Researcher: A phenylalanine is the only aromatic residue in this site on the putative pre-16S rRNA nuclease of Caldanaerobacter subterraneus subsp. tengcongensis. The target sequence is: MRVLGLDVGDKTIGVAISDVSSTIAQGITTIRRKSFVEDVKAIEEIVKKYSVEKVVVGLPKNMNGSIGPQGEKVIKFGEKLREVLRIPVVFWDERLTTLQAERFLIEGVDMSRGKRKKVIDKLAATIILQSYLDSQKNS

The starting nanobody, numbered sequentially rather than by an antibody scheme, is: QVQLQESGGGLVQPGGSLRLSCAASGSISSLSNMGWYRQAPGKQREPVAISFFYGYLYYAEPVKGRFTISRDNAQNKVYLQMNSLKPEDTAVYYCWLYDILDAEESWGQGTQVTVSS

Modeller: That residue is the target's Phe104, in a site spanning helices, strands and loops. All structures and outcomes here are computed, so experiments might show different effects on binding.

Researcher: What does L31V do in the binder's CDR1?

Modeller: The modelled interface improves, and this candidate becomes the baseline. Leu31 touches the target's Leu105, Val109, Met111 and Val119, and valine keeps all but Leu105. A shorter hydrophobic side chain may fit this patch more comfortably.

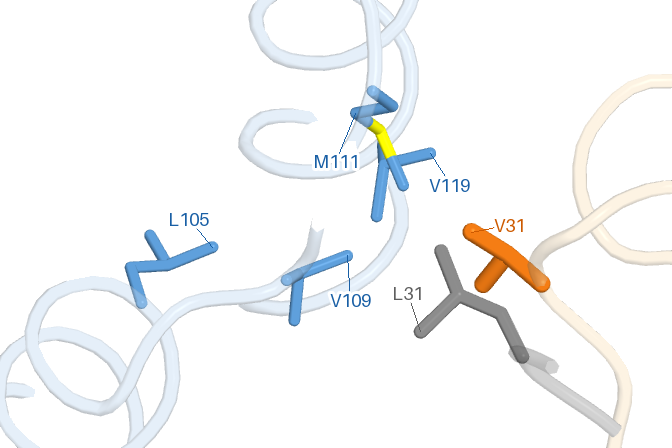
L31V is shown by Leu105, Val109, Met111 and Val119, with the old side chain gray, the new one orange and target residues blue. Only one of the repeated predictions is pictured each time, with dashes for its possible hydrogen bonds; the description keeps to bonds found in a majority of the models.

Researcher: And I100V, in CDR3?

Modeller: Predicted binding is weaker, so Ile100 stays. Valine keeps the backbone hydrogen bond to the target's Lys122 but no longer rests against that residue, suggesting the extra carbon is useful. Elsewhere, binder Phe53 gains target Leu105, while binder Phe52 loses target Gln130.

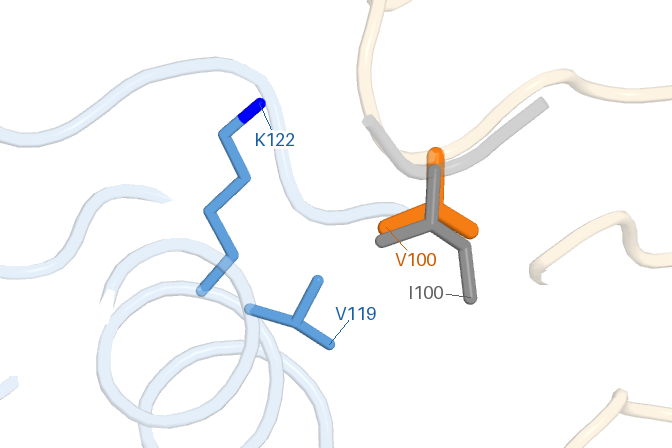
I100V is shown with the target's Val119 and Lys122.

Researcher: What about F52I with Y56T, both in CDR2?

Modeller: The pair comes out far behind in the prediction and is dropped. In the baseline, Phe52 meets the target's Ile24 and Gln130, while Tyr56 lies against Gln130 and hydrogen-bonds to Asp134. The candidate has no reliable placement. Both shorter side chains may lack reach, but their effects cannot be separated.

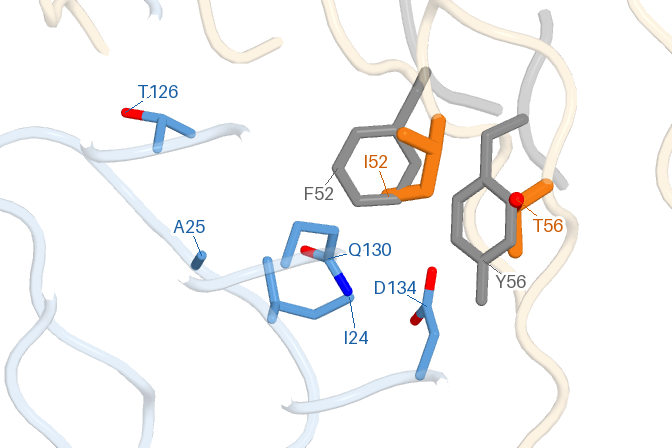
F52I and Y56T are shown with the target's Ile24, Gln130 and Asp134.

Researcher: How does A103L fare in CDR3?

Modeller: It is predicted to weaken binding greatly, so alanine remains. Ala103 sits against Ile28 on a target strand, and with leucine the binding arrangement becomes uncertain. There may be room for only a small side chain.

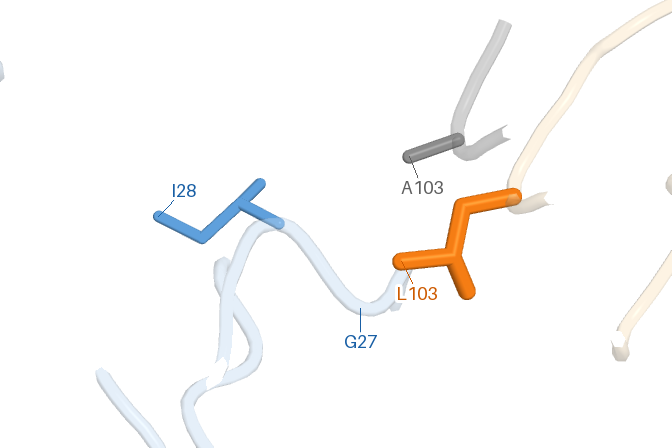
A103L is shown with the target's Gly27 and Ile28.

Researcher: Suppose A103L comes with F52M in CDR2?

Modeller: The modelled interface deteriorates sharply, and neither is kept. Flexible methionine replaces the ring touching target Ile24 and Gln130, but no dependable complex emerges. Since A103L does that alone, this says little about methionine.

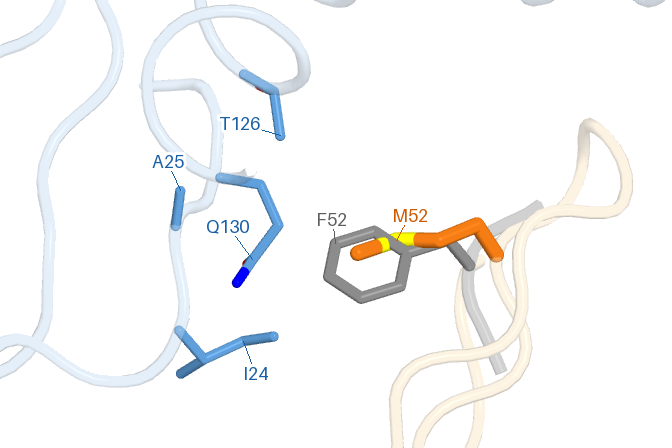
F52M is shown with the target's Ile24, Ala25, Thr126 and Gln130.

Researcher: What happens with Y58Q in CDR2 and L101E in CDR3?

Modeller: This candidate is expected to be a much weaker binder and is set aside. Tyr58 covers the target's Thr23 and Ile24, while Leu101 touches Val119 and makes a backbone hydrogen bond to Lys122. The new contacts are uncertain. Polar replacements plausibly suit those hydrophobic neighbours poorly, even with a lysine near the glutamate.

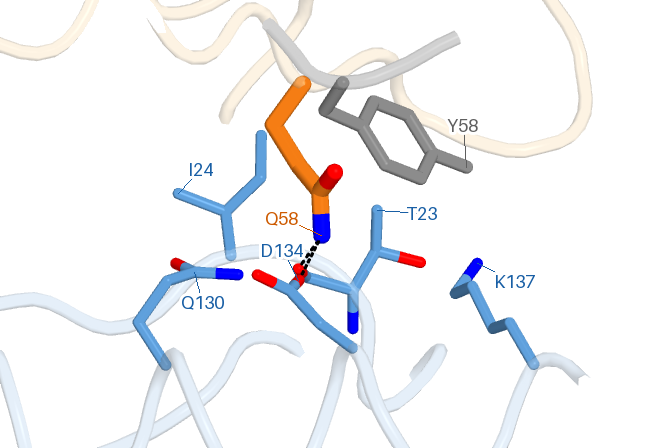
Y58Q is shown with the target's Thr23, Ile24 and Gln130.

Researcher: And F53L in CDR2 with W96Y in CDR3?

Modeller: Predicted binding is much stronger, and both enter the baseline. Leu53 keeps the phenylalanine's contact with target Leu123. Where Trp96 simply leans on target Gln26, Tyr96 hydrogen-bonds to it, and binder Asn33 now does too. Satisfying that glutamine's amide could explain the gain, although neither substitution is seen alone.

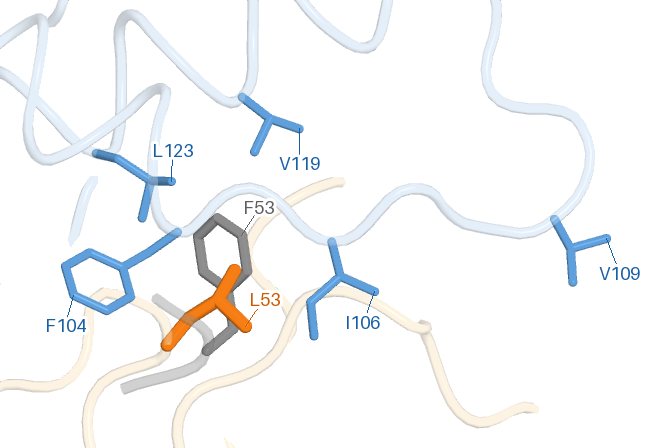
F53L is shown with the target's Phe104, Val119 and Leu123.

Researcher: Within CDR2, what do L53I and Y56F do?

Modeller: Together they are predicted to weaken binding markedly, so the baseline holds. Ile53 still meets target Leu123 and Phe56 still meets Gln130, but without its hydroxyl, residue 56 loses the hydrogen bond to target Asp134. That loss may matter, as may isoleucine's branching closer to the backbone.

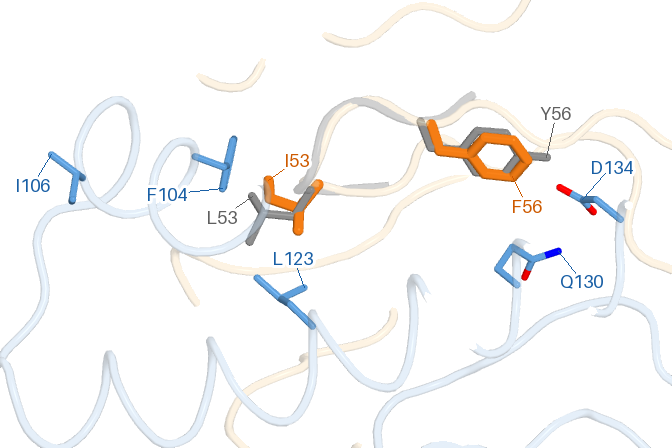
L53I and Y56F are shown with the target's Leu123, Gln130 and Asp134.

Researcher: How about Y98L in CDR3?

Modeller: It comes out well behind in the prediction, and tyrosine stays. Tyr98 lies along the target's Gln26 and Gly27 and hydrogen-bonds to the Gly27 backbone. Leucine's side chain cannot make that bond, which may be why the nanobody's position becomes doubtful.

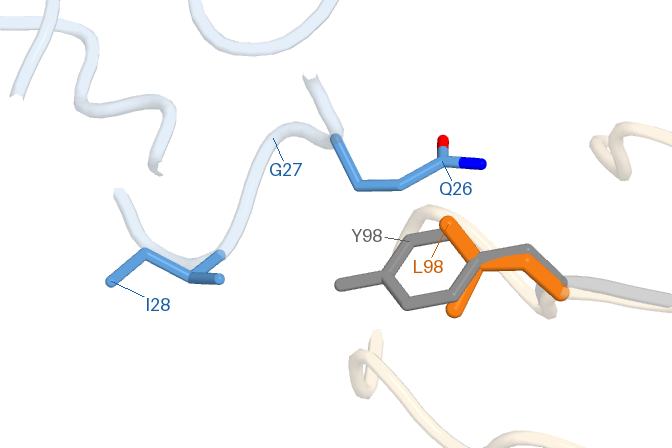
Y98L, laid onto the earlier design's pose, is shown with the target's Gln26, Gly27 and Ile28.

Researcher: What does Y54G do in CDR2?

Modeller: It is predicted to strengthen binding and is carried forward. Tyr54 contacts the target's Phe104 and Ile127, whereas glycine only grazes Phe104. Binder Tyr56 gains target Ser131, Ile100 trades side-chain contact with target Lys122 for Val119, and Tyr98 loses its packing against Gly27 but keeps the hydrogen bond. Removing the ring may let the loop settle better against the helix.

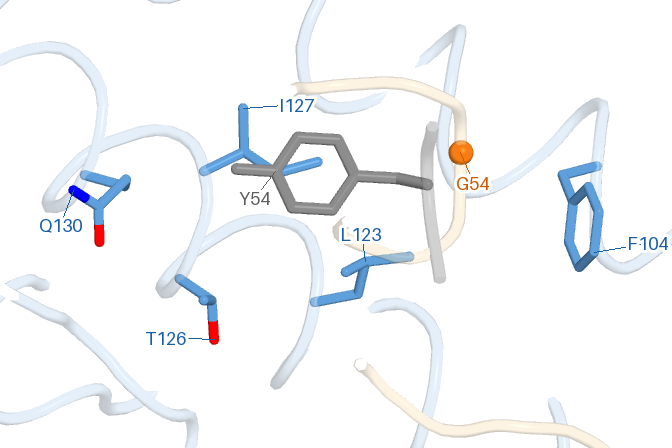
Y54G is shown with the target's Phe104, Leu123 and Ile127.

Researcher: On that baseline, what about Y98L with L101I in CDR3?

Modeller: The modelled interface deteriorates badly, and both are discarded. Leu98 touches target Gln26 but loses the bond to Gly27. Ile101 retains target Lys115 and the backbone bond to Lys122, but loses Val119. The nanobody shifts, making new contacts with target Ile24 and Phe104 while its Val31 leaves Val109 and Val119. Given the earlier Y98L result, isoleucine need not be responsible.

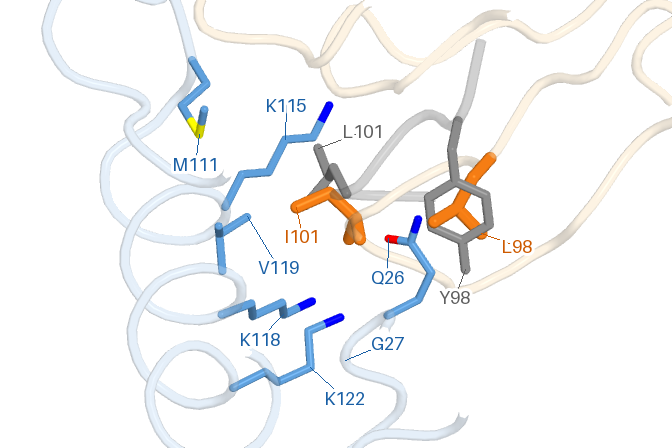
L101I and Y98L are shown with the target's Gln26, Gly27, Lys115, Val119 and Lys122.

Researcher: And G54E with Y56N in CDR2?

Modeller: Predicted binding is far weaker, so the baseline is unchanged. Tyr56 by now spans the target's Ile127, Gln130, Ser131 and Asp134, still hydrogen-bonding to the aspartate. The candidate cannot be positioned with confidence. Asparagine is probably too short for that role, and glutamate may put an unwelcome charge near target Phe104.

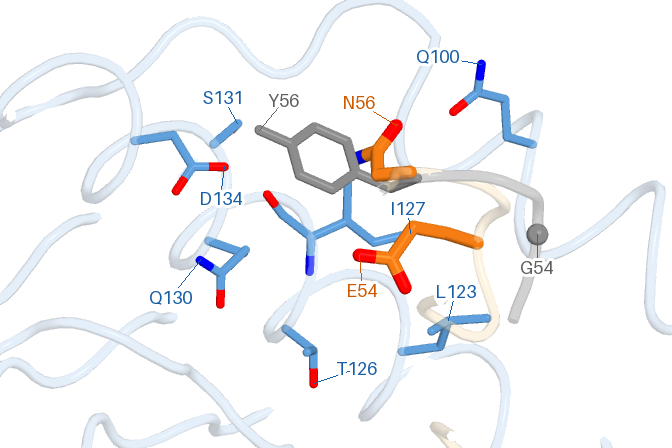
Y56N and G54E, laid onto the earlier design's pose, are shown with the target's Ile127, Gln130, Ser131 and Asp134.

Researcher: What does F52R alone do to CDR2?

Modeller: It is expected to make a far weaker binder, and Phe52 is retained. The ring now rests on the target's Thr126 and Gln130, and arginine yields no trustworthy arrangement. A long, charged side chain may be a poor replacement for that flat, nonpolar surface.

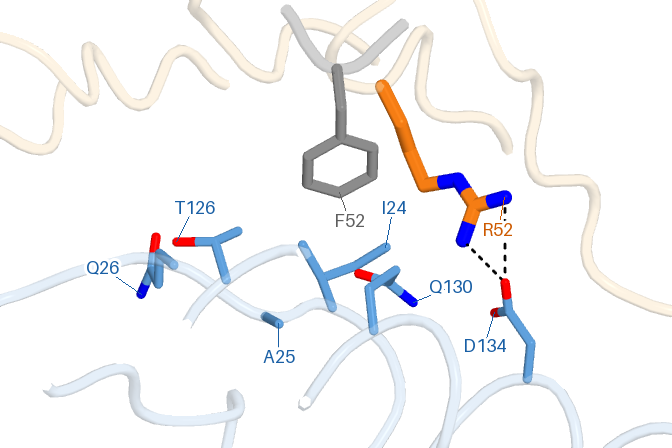
F52R is shown with the target's Ile24, Thr126 and Gln130.

Researcher: What about S30K in CDR1 with F52L in CDR2?

Modeller: They come out far behind in the prediction and are left out. Ser30 only brushes target Val109, while Phe52 has fuller contact with Thr126 and Gln130. The new complex is unresolved. Every replacement of Phe52 so far accompanies a large loss, hinting that the ring matters, though the lysine could contribute here.

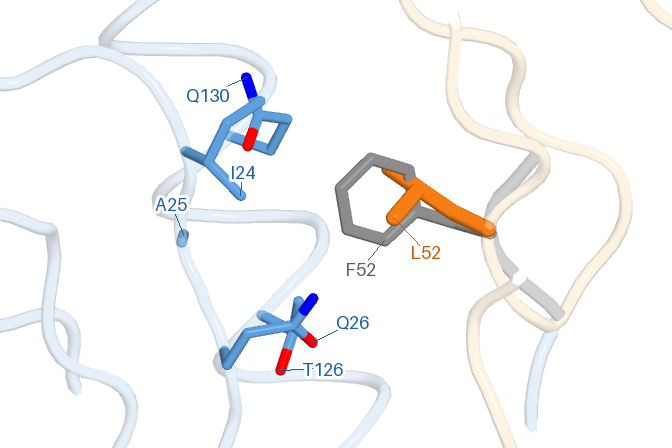
F52L, laid onto the earlier design's pose, is shown with the target's Ile24, Thr126 and Gln130.

Researcher: How does Y98S fare in CDR3?

Modeller: Predicted binding is much weaker, with no convincing placement, so Tyr98 stays. Serine has a hydroxyl but probably cannot reach the target's Gly27 backbone or cover Gln26. Taken with leucine, this suggests the position needs both ring and hydroxyl.

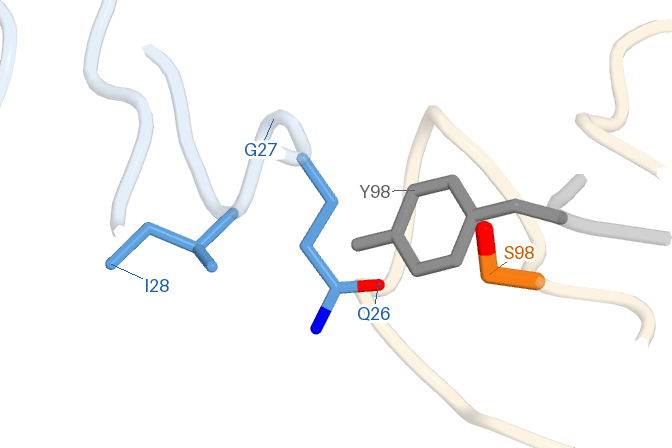
Y98S is shown with the target's Gln26, Gly27 and Ile28.

Researcher: And L53V in CDR2?

Modeller: The modelled interface deteriorates greatly, and leucine is kept. Both side chains touch the target's Phe104 and Leu123, so local contacts do not explain the drop. However, binder Ile100 and Leu101 both lose target Val119, suggesting that residue 53 influences how CDR3 is seated.

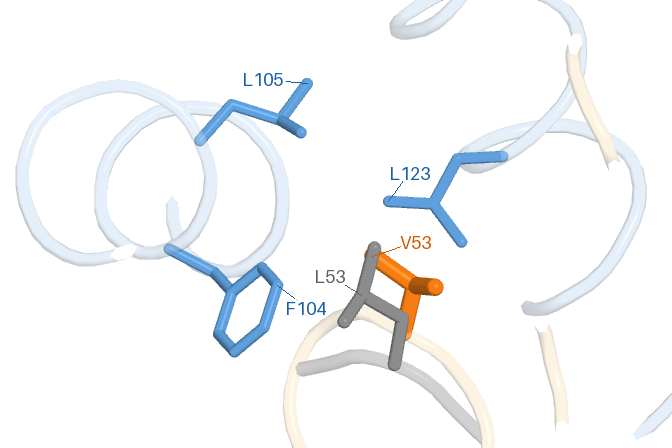
L53V is shown with the target's Phe104, Leu105 and Leu123.

Researcher: Which design is best overall?

Modeller: The one carrying L31V, F53L, Y54G and W96Y. It has a confidently modelled interface and comes out far ahead of the start in the prediction. Its sequence is: QVQLQESGGGLVQPGGSLRLSCAASGSISSVSNMGWYRQAPGKQREPVAISFLGGYLYYAEPVKGRFTISRDNAQNKVYLQMNSLKPEDTAVYYCYLYDILDAEESWGQGTQVTVSS

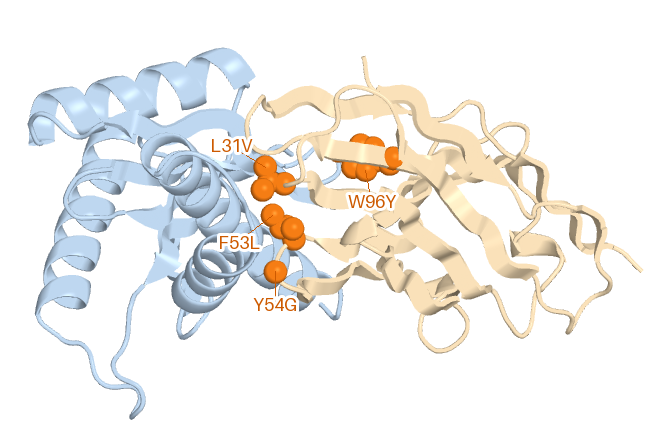
The final complex is shown with the target pale blue, the binder pale orange and side chains differing from the start as orange spheres.

Researcher: So what does this target want from a binder?

Modeller: The predictions favor tyrosines that combine surface contact with hydrogen bonding: binder Tyr56 to target Asp134, and Tyr98 to the Gly27 backbone. Binder Tyr96 and Asn33 supply polar partners for target Gln26, though their individual value is unknown.

Around those bonds, they favor closely fitted hydrophobic groups: binder Val31 against target Val109, Met111 and Val119, Phe52 against Thr126 and Gln130, and Leu53 against Phe104 and Leu123. Binder Ile100 and Leu101 cover target Val119 and make backbone bonds to Lys122, while Tyr58 and framework Pro47 cover Thr23 and Ile24.

Binder positions 54 and 103 fare best small, as glycine and alanine. The clearest things to avoid are charge at 52, valine at 53, bulk at 103, and shortening Tyr98 or Ile100. Replacing Tyr56, Tyr58 or Leu101 also looks unfavorable, but that evidence comes only from paired substitutions.